The target is a PemK-like protein from Parabacteroides. The site in question is mostly beta strand and adjoining loops, with exposed aromatic and aliphatic side chains bordered by polar ones.

Target sequence: MKVHQRDIIEVNYLFPDGTTKPHMAIVVSNDELQETEDFFYIAMISSKNYNPQYTYPLDNEMLTKPLSKKSYVICQLIGGYTERDVVKICSRIKSPAFQEVIEKIKQTIF

Starting binder, a nanobody numbered sequentially along its chain: QVQLVESGGGSVQAGGSLRLSCAASGQISGADIFGWFRQAPGKEREGVAALFDALDITYYADSVKGRFTVSLDNAKNTVYLQMNSLKPEDTALYYCAAARPDFVSRSGEKDYDYWGQGTQVTVSA

Backbone model:
Amino acid sequence: MKVHQRDIIEVNYLFPDGTTKPHMAIVVSNDELQETEDFFYIAMISSKNYNPQYTYPLDNEMLTKPLSKKSYVICQLIGGYTERDVVKICSRIKSPAFQEVIEKIKQTIF
Amino acid sequence: QVQLVESGGGSVQAGGSLRLSCAASGQISGADIFGWFRQAPGKEREGVAALFDALDITYYADSVKGRFTVSLDNAKNTVYLQMNSLKPEDTALYYCAAARPDFVSRSGEKDYDYWGQGTQVTVSA
């Protein structure tokens, strides 16, 4: 399933014991990366604000569709996935809020 | 790097409760994955519960679902397994394990990075 930058998706997360669980994530990479390398980067999303130093809170006003729970982008939990790992597309973050997410990621990692 | 030490095992009658503790000697966080495993004599080691606290994910084996609860106390650097309504079939050596999460596309398993030595749980009829 093809995705686009700023999409909020579910990916299959693989536990060390081989169990998979669908989990929300936000696509942070640009669309060209997916087109050329068949690969994209995400940041994980959780309903738990486990460490406010590393999280960006999502408000429904930032989204094209509301999420069922208050959610947080976990800005250090960055991963690489393919179209095969995508379960569904849930929503999309609007551009102004997305720029703030990217800035938080920069502050967290760089 | 990280050493895990289980405690809280012992003998209990069926229907009783025990809480296992897994203390880490190194820094752990809610962004790590934790698992509890058990091995009964003559059986293969099996997964009992897992926790990825940062993503609010827990997993339980069907045989323990509703009776066991896994949790993390970051302040004490300790993972717990609360075991209620214990049965003789729960008798086993219990291990805790930890893994640094990865976020990559893959198929198939990988092992946990760190393992404790185990603590014995014995449930008598």
């Amino acid at each position: 399933m093809k995705v686009h930058q700023r999409d909020i998706i579910e990916v299959n997360y693989l536990f060390p014991d081989g169990t998979t669980k669908p989990h929300m994530a936000i696509v942070v990479s640009n669309d060209e990366l997916q087109e050329t390398e068949d690969f994209f980067y995400i940041a994980m999303i959780s309903s738990k604000n486990y460490n406010p130093q590393y999280t960006y809170p999502l408000d429904n006003e930032m989204l094209t569709k509301p999420l069922s729970k208050k959610s947080y982008v976990i800005c250090q939990l960055i991963g690489g996935y393919t179209e095969r790992d995508v379960v569904k597309i849930c929503s999309r973050i609007k551009s102004p809020a997305f720029q703030e997410v990217i800035e938080k990621i920069k502050q967290t990692i760089f | 790097q990280v050493q895990l030490v289980e405690s809280g095992g012992g003998s209990v009658q069926a229907g009783g409760s025990l809480r296992l503790s897994c203390a880490a000697s190194g820094q752990i966080s809610g962004a790590d994955i934790f698992g509890w495993f058990r091995q009964a004599p003559g059986k293969e080691r099996e997964g009992v519960a897992a926790l990825f606290d940062a993503l609010d994910i827990t997993y339980y084996a069907d045989s323990v679902k509703g009776r066991f609860t896994v949790s993390l106390d970051n302040a004490k650097n300790t993972v717990y397994l609360q075991m209620n309504s214990l049965k003789p079939e729960d008798t086993a050596l219990y291990y805790c394990a930890a893994a640094r999460p990865d976020f990559v596309s893959r198929s198939g398993e990988k092992d946990y990075d760190y393992w404790g030595q185990g603590t014995q749980v014995t449930v008598s009829a």

All structures and binding effects here are computational predictions, and none is a laboratory measurement.

At the start, the binder's CDR1 and CDR2 sit against the target's Tyr13, Phe15 and Pro16, and CDR2 extends past His23 and Met44 to the stretch from Ser46 to Tyr50. CDR3 touches Pro16 and pairs with the backbone of target Gly80. Each candidate is built on the best design so far, the current lead, and compared with it.

## Candidate 1: A50V and D56G

Both replacements are in CDR2. Binder Ala50 rests against target Phe15, while Asp56 hydrogen-bonds to target Ser47 and lies along Lys48. The predicted effect on target engagement is a large reduction, and no reliable bound arrangement emerges. Valine may crowd Phe15, or glycine may cost the hydrogen bond and loosen the loop, but the two cannot be separated.

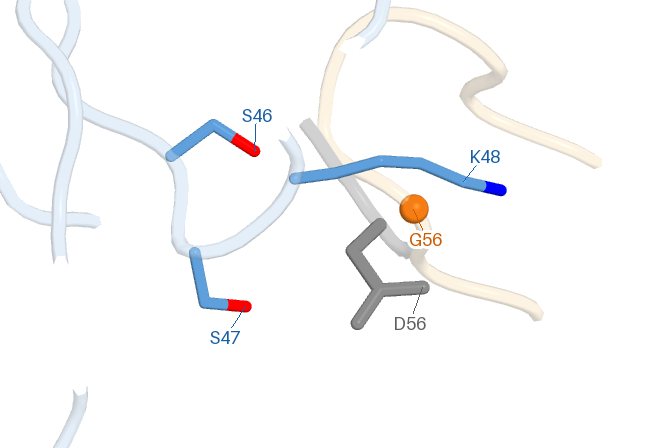
D56G, overlaid on the earlier design's pose near target Ser46, Ser47 and Lys48, with the old side chain gray, the new residue orange and the target's residues blue. These views use one predicted model apiece and draw its polar contacts as dashes; the text follows the consensus of the predictions, so the two can differ.

## Candidate 2: D53S

Binder Asp53, in CDR2, forms a salt bridge with target Lys48. This replacement sharply decreases predicted affinity and leaves the binding mode uncertain. Serine is shorter and uncharged, so the lost charge pairing is the likely cause.

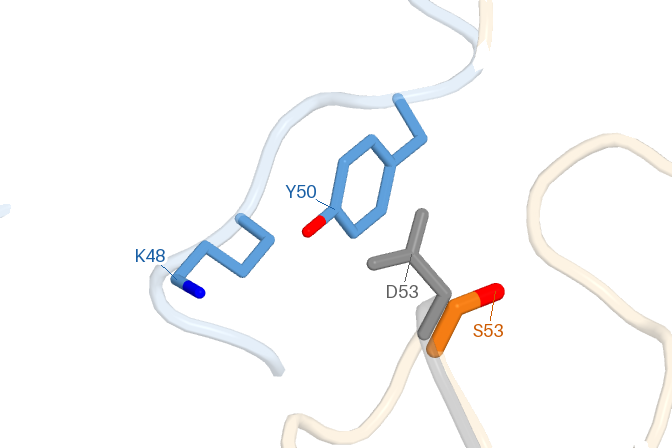
D53S beside target Lys48 and Tyr50.

## Candidate 3: D53S and P101H

The same replacement of the Lys48 partner comes with one at binder Pro101, a CDR3 residue that only grazes target Tyr13. The pair is predicted to be strongly unfavorable, again without a dependable complex. D53S does this much alone, so all we learn about histidine is that it offers no rescue.

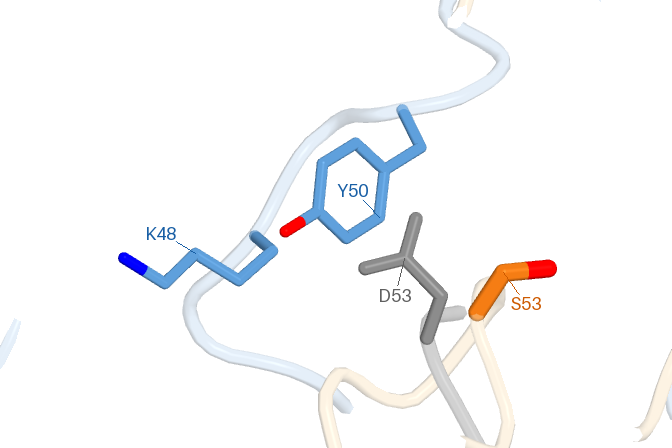
D53S in this candidate, with target Lys48 and Tyr50.

## Candidate 4: F52W

Binder Phe52, in CDR2, sits against target Tyr13 and Phe15. By prediction this is probably a neutral change, and the current lead stays.

Tryptophan keeps those contacts and reaches target Met44. Binder Ser105 gains target Tyr81 and Lys110 hydrogen-bonds to Tyr13, but Ile57 loses His23 and Phe103 loses Tyr13. The larger ring seems to redistribute packing without improving it.

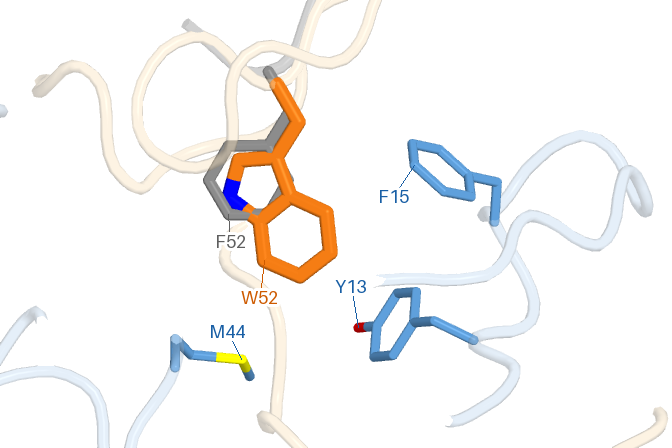
F52W among target Tyr13, Phe15 and Met44.

## Candidate 5: L55K, Y59P and D102E

Binder Leu55 contacts target His23 and Met44, Tyr59 lies against Thr19 and Lys21, and Asp102 makes a backbone hydrogen bond to Tyr13. Placed in the current lead, these replacements shift predicted binding far downward, with no trustworthy placement. Lysine brings charge to a largely nonpolar contact and proline can disrupt a strand, though no single replacement can be blamed.

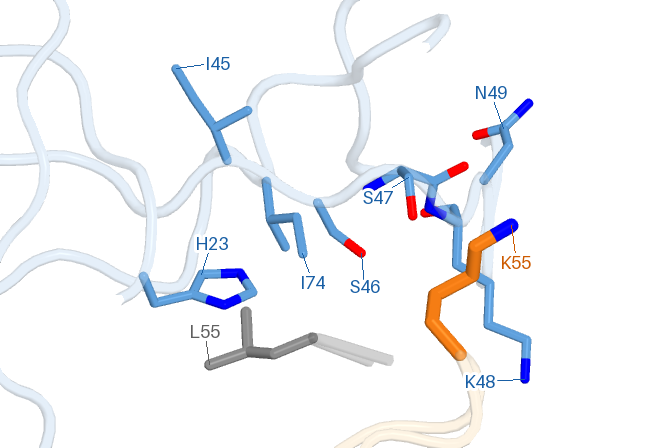
L55K, overlaid on the earlier design's pose near target His23, Ile45 to Asn49, and Ile74.

## Candidate 6: G30R

Binder Gly30, in CDR1, has no consistent contact with the target. Predicted engagement improves with this replacement, and the candidate becomes the current lead.

Arginine lies against target Tyr50 and hydrogen-bonds to its backbone. It also brings a positive charge near target Lys48, but the added contact apparently outweighs any repulsion.

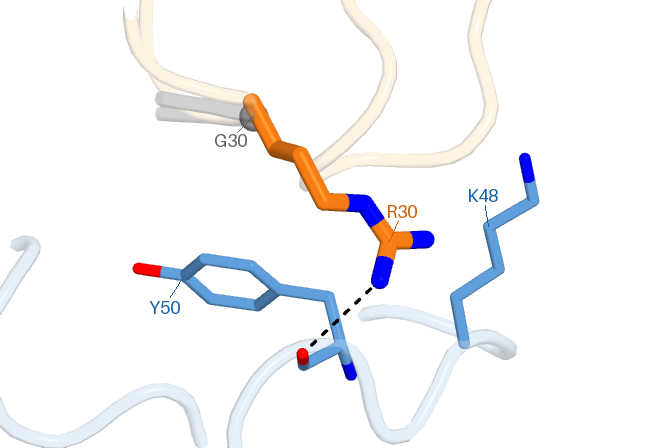
G30R next to target Lys48 and Tyr50.

## Candidate 7: I33V

Binder Ile33, in CDR1, touches target Tyr13, Phe15 and Pro16. Shortening it decreases predicted affinity, so the current lead stands.

Valine keeps Phe15 and Pro16 but no longer reaches Tyr13. Binder Phe52 also loses Phe15, and Tyr59 its hydrogen bond to target Asp17. New contacts from binder Phe37, Leu55 and Ile57 do not appear to compensate. With these neighbors, the smaller side chain probably leaves the cluster less well filled.

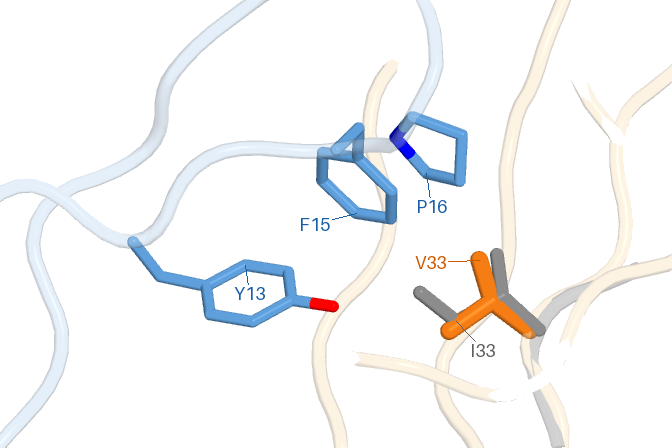
I33V against target Tyr13, Phe15 and Pro16.

## Candidate 8: I33V, F52I and I57L

Here the replacement at Ile33 is joined by others at binder Phe52, which touches target Tyr13 and Phe15, and Ile57, which touches Phe15 and His23. The combination is predicted to be favorable, and all three carry forward in the current lead.

Val33 keeps Phe15 and Pro16, Ile52 keeps Tyr13, and Leu57 spreads across Tyr13, Phe15, Lys21 and His23. Binder Ala31 gains target Leu77 and Phe37 gains Asp17, while Leu55 and Tyr59 give up some contacts. Since I33V alone is a predicted loss, these side chains probably work as a set, with leucine covering surface the smaller residues leave open.

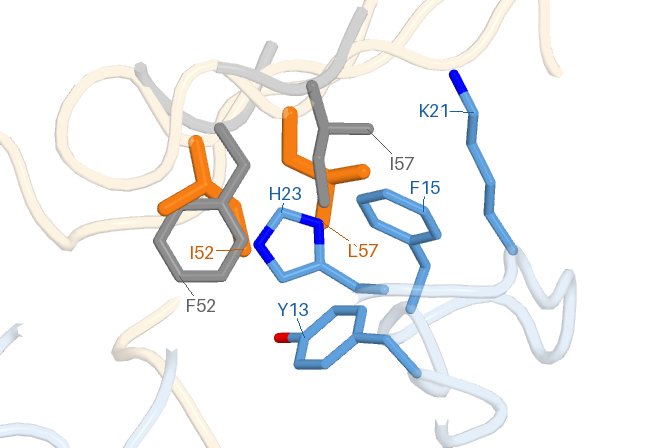
I57L and F52I with target Tyr13, Phe15, Lys21 and His23.

## Candidate 9: L57I

This returns binder position 57 to isoleucine, replacing the leucine that spans target Tyr13, Phe15, Lys21 and His23. The result is probably a much worse binder, by prediction, and the current lead is kept.

Isoleucine loses Lys21 but holds the rest. Binder Ser105 leaves target Tyr81, while Arg106 gains Leu14. These modest shifts don't fully explain so large a drop. Isoleucine branches closer to the backbone, which may fit poorly beside Val33 and Ile52.

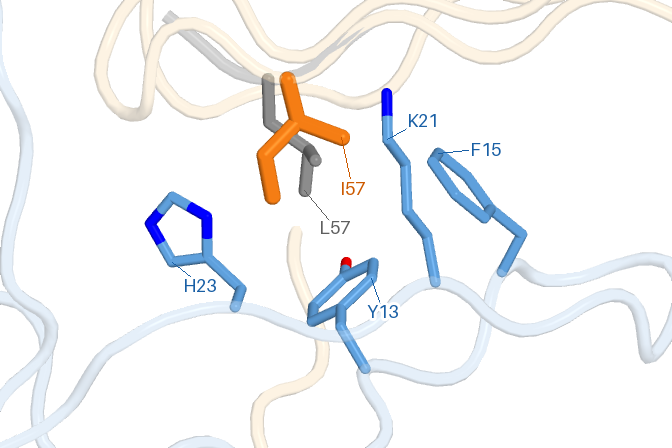
L57I facing target Tyr13, Phe15, Lys21 and His23.

## Candidate 10: L55I and L57Y

Binder Leu55 now contacts target Met44 and Leu77 and makes a backbone hydrogen bond to Ser46, while Leu57 covers the patch around Phe15. Replacing both shifts modelled binding very unfavorably, and no convincing complex forms. Earlier branching at 55 or a bulky ring at 57 could each spoil a close fit.

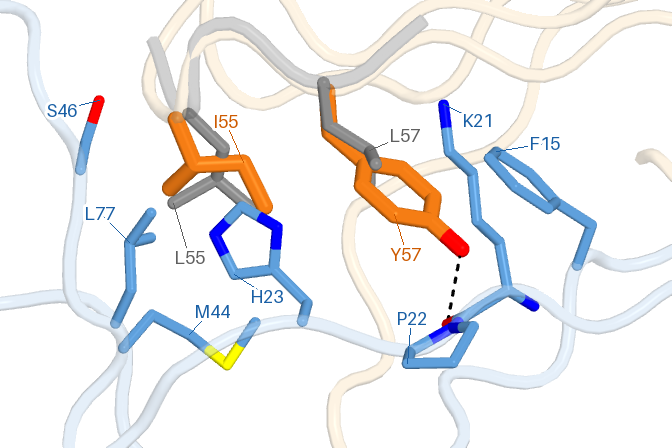
L55I and L57Y near target Phe15, Lys21, His23, Met44, Ser46 and Leu77.

## Candidate 11: D53Y and L55T

Binder Asp53 holds target Lys48 through a salt bridge and a backbone hydrogen bond, and Leu55 sits against Met44 and Leu77. Predicted engagement is greatly reduced, with the binder's position unresolved. Tyrosine, like serine, cannot supply the negative charge, and threonine offers less nonpolar surface than leucine. Either could be responsible.

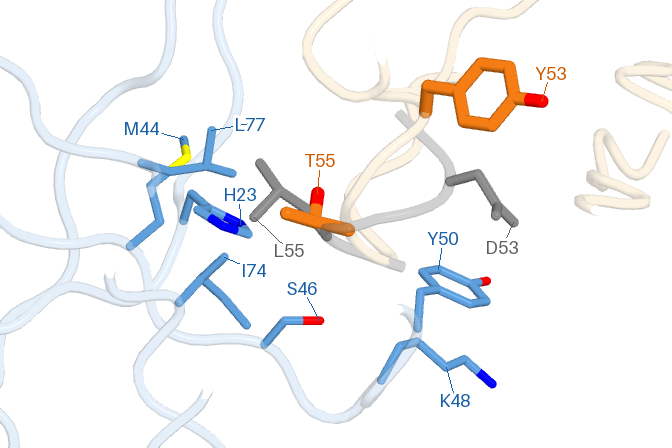
D53Y and L55T near target His23, Met44, Ser46, Lys48, Tyr50 and Leu77.

## Candidate 12: Y59F and V104F

Binder Tyr59 rests on target Phe15 and Thr19, while Val104, in CDR3, only brushes Gly80 and Tyr81. Together the replacements increase predicted affinity, and this becomes the current lead.

Phe59 keeps the same partners. Phe104 reaches target Phe39, Tyr41, Gly79 and Gly80, where the glycines leave room for a ring to lie near the backbone. Binder Leu55 regains His23 and Arg106 gains Leu14, though Asp56 loses a salt bridge to Lys48. The new aromatic packing is the likelier source of the gain, but neither replacement is tested alone.

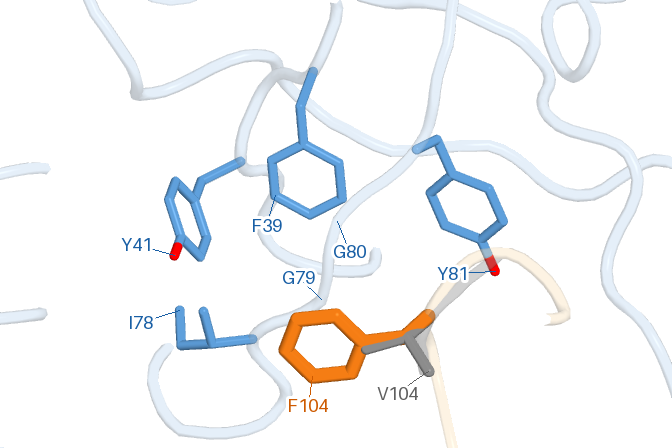
V104F beside target Phe39, Tyr41 and Ile78 to Tyr81.

## Candidate 13: L57I, F59Y and S105G

Binder Leu57 and Phe59 flank target Phe15. Ser105 pairs with the backbone of target Gly80, touches Tyr81 and hydrogen-bonds to Asp85. This set is predicted to be very unfavorable and is dropped.

Ile57 loses Tyr13 and Lys21, Tyr59 keeps Phe15 and Thr19, and Gly105 retains only the backbone pairing. Binder Phe104 also loses target Tyr41, despite gains at Asp56 and Lys110. L57I is already costly alone, so the share owed to glycine is unknown.

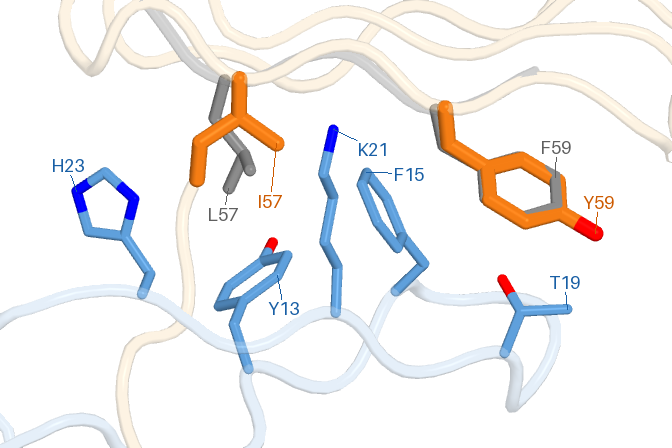
L57I and F59Y with target Tyr13, Phe15, Thr19, Lys21 and His23.

## Candidate 14: R30N, A31L and F59L

Binder Arg30 engages target Tyr50, Ala31 touches Leu77, and Phe59 covers Phe15 and Thr19. The prediction is a far weaker binder with no settled orientation. Asparagine may fall short of Tyr50, Leu31 may crowd its neighbors, and Leu59 lacks a flat ring, but their effects are confounded.

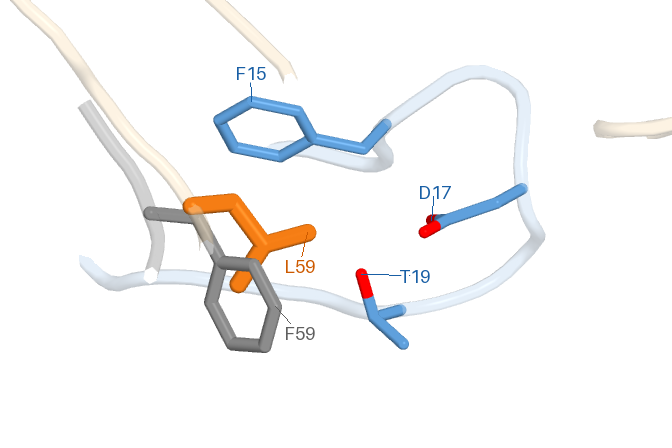
F59L near target Phe15, Asp17 and Thr19.

## Candidate 15: V33T and Y112F

Binder Val33 touches target Phe15 and Pro16, and Tyr112, in CDR3, lies against Pro16 and Asp17. These replacements move predicted binding steeply downward, and the complex becomes uncertain. One adds a hydroxyl to a nonpolar cluster and the other removes one near an aspartate, so both are plausible causes.

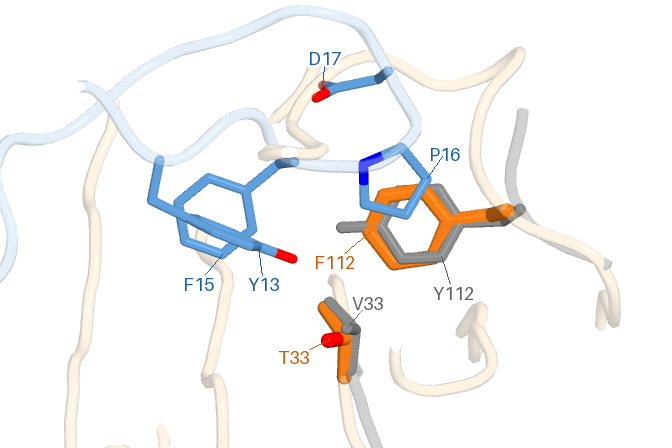
V33T and Y112F, overlaid on the earlier design's pose near target Tyr13, Phe15, Pro16 and Asp17.

## Candidate 16: F104Q

Binder Phe104 lies against target Phe39, Tyr41, Gly79 and Gly80. With glutamine there, predicted engagement is reduced, and the current lead stays.

Gln104 hydrogen-bonds to the Gly80 backbone but gives up the ring's packing, and binder Arg106 loses target Leu14. This single replacement suggests that aromatic coverage is worth more here than the added polar bond.

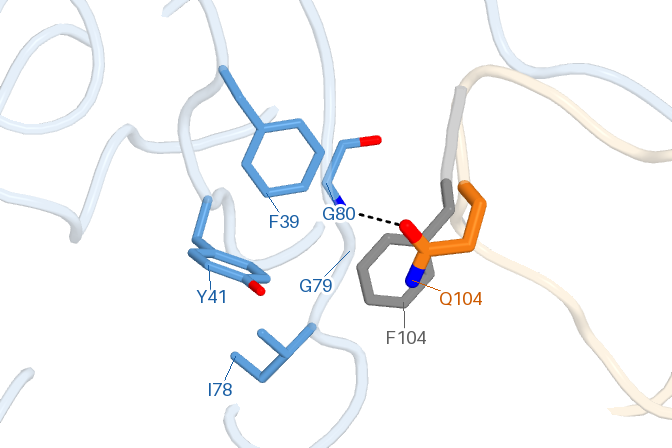
F104Q beside target Phe39, Tyr41 and Ile78 to Gly80.

## Candidate 17: A54G and Y112I

Binder Ala54 touches target Tyr50 and makes a backbone hydrogen bond to Ser46, while Tyr112 covers Pro16 and Asp17. The pair greatly decreases predicted affinity, leaving no credible bound model. Glycine may loosen the CDR2 turn and isoleucine removes a ring from against proline, but neither is isolated.

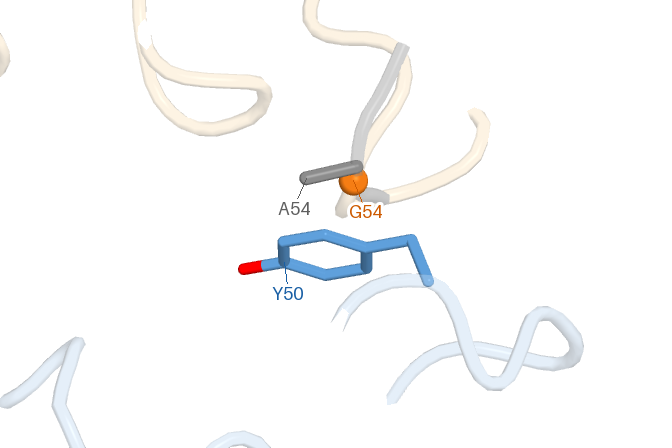
A54G next to target Tyr50.

## The overall best and what the target wants

Candidate 12 is the best overall, carrying G30R, I33V, F52I, I57L, Y59F and V104F. It is predicted to bind far better than the starting nanobody, with a confidently modelled interface.

Final sequence: QVQLVESGGGSVQAGGSLRLSCAASGQISRADVFGWFRQAPGKEREGVAALIDALDLTFYADSVKGRFTVSLDNAKNTVYLQMNSLKPEDTALYYCAAARPDFFSRSGEKDYDYWGQGTQVTVSA

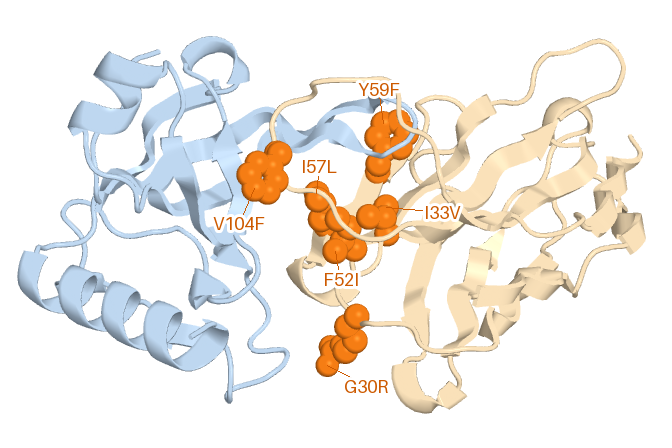
The whole final complex, with the target pale blue, the binder pale orange and side chains that differ from the start shown as orange spheres.

The predictions favor closely fitted nonpolar side chains around target Tyr13, Phe15 and Pro16. Binder Val33, Ile52 and Leu57 succeed as a group, with Ala50 and Phe59 alongside, and leucine is strongly preferred to isoleucine at 57 in that setting. Extra bulk at 52 brings no predicted benefit.

Along target Ser46 to Tyr50, the predictions favor a negative charge at binder 53 to meet Lys48 and a long arginine at 30 to reach Tyr50. Around target Phe39, Tyr41 and Gly80, they favor an aromatic ring at binder 104, flanked by the backbone pairing of Phe103 and Ser105.

Binder Ala54, Leu55, Asp56 and Tyr112 look worth keeping, although they are only changed alongside other residues. The clearest things to avoid, by these predictions, are removing the charge at 53, making 104 polar, and changing the size or branching at 33 or 57 without regard to their neighbors.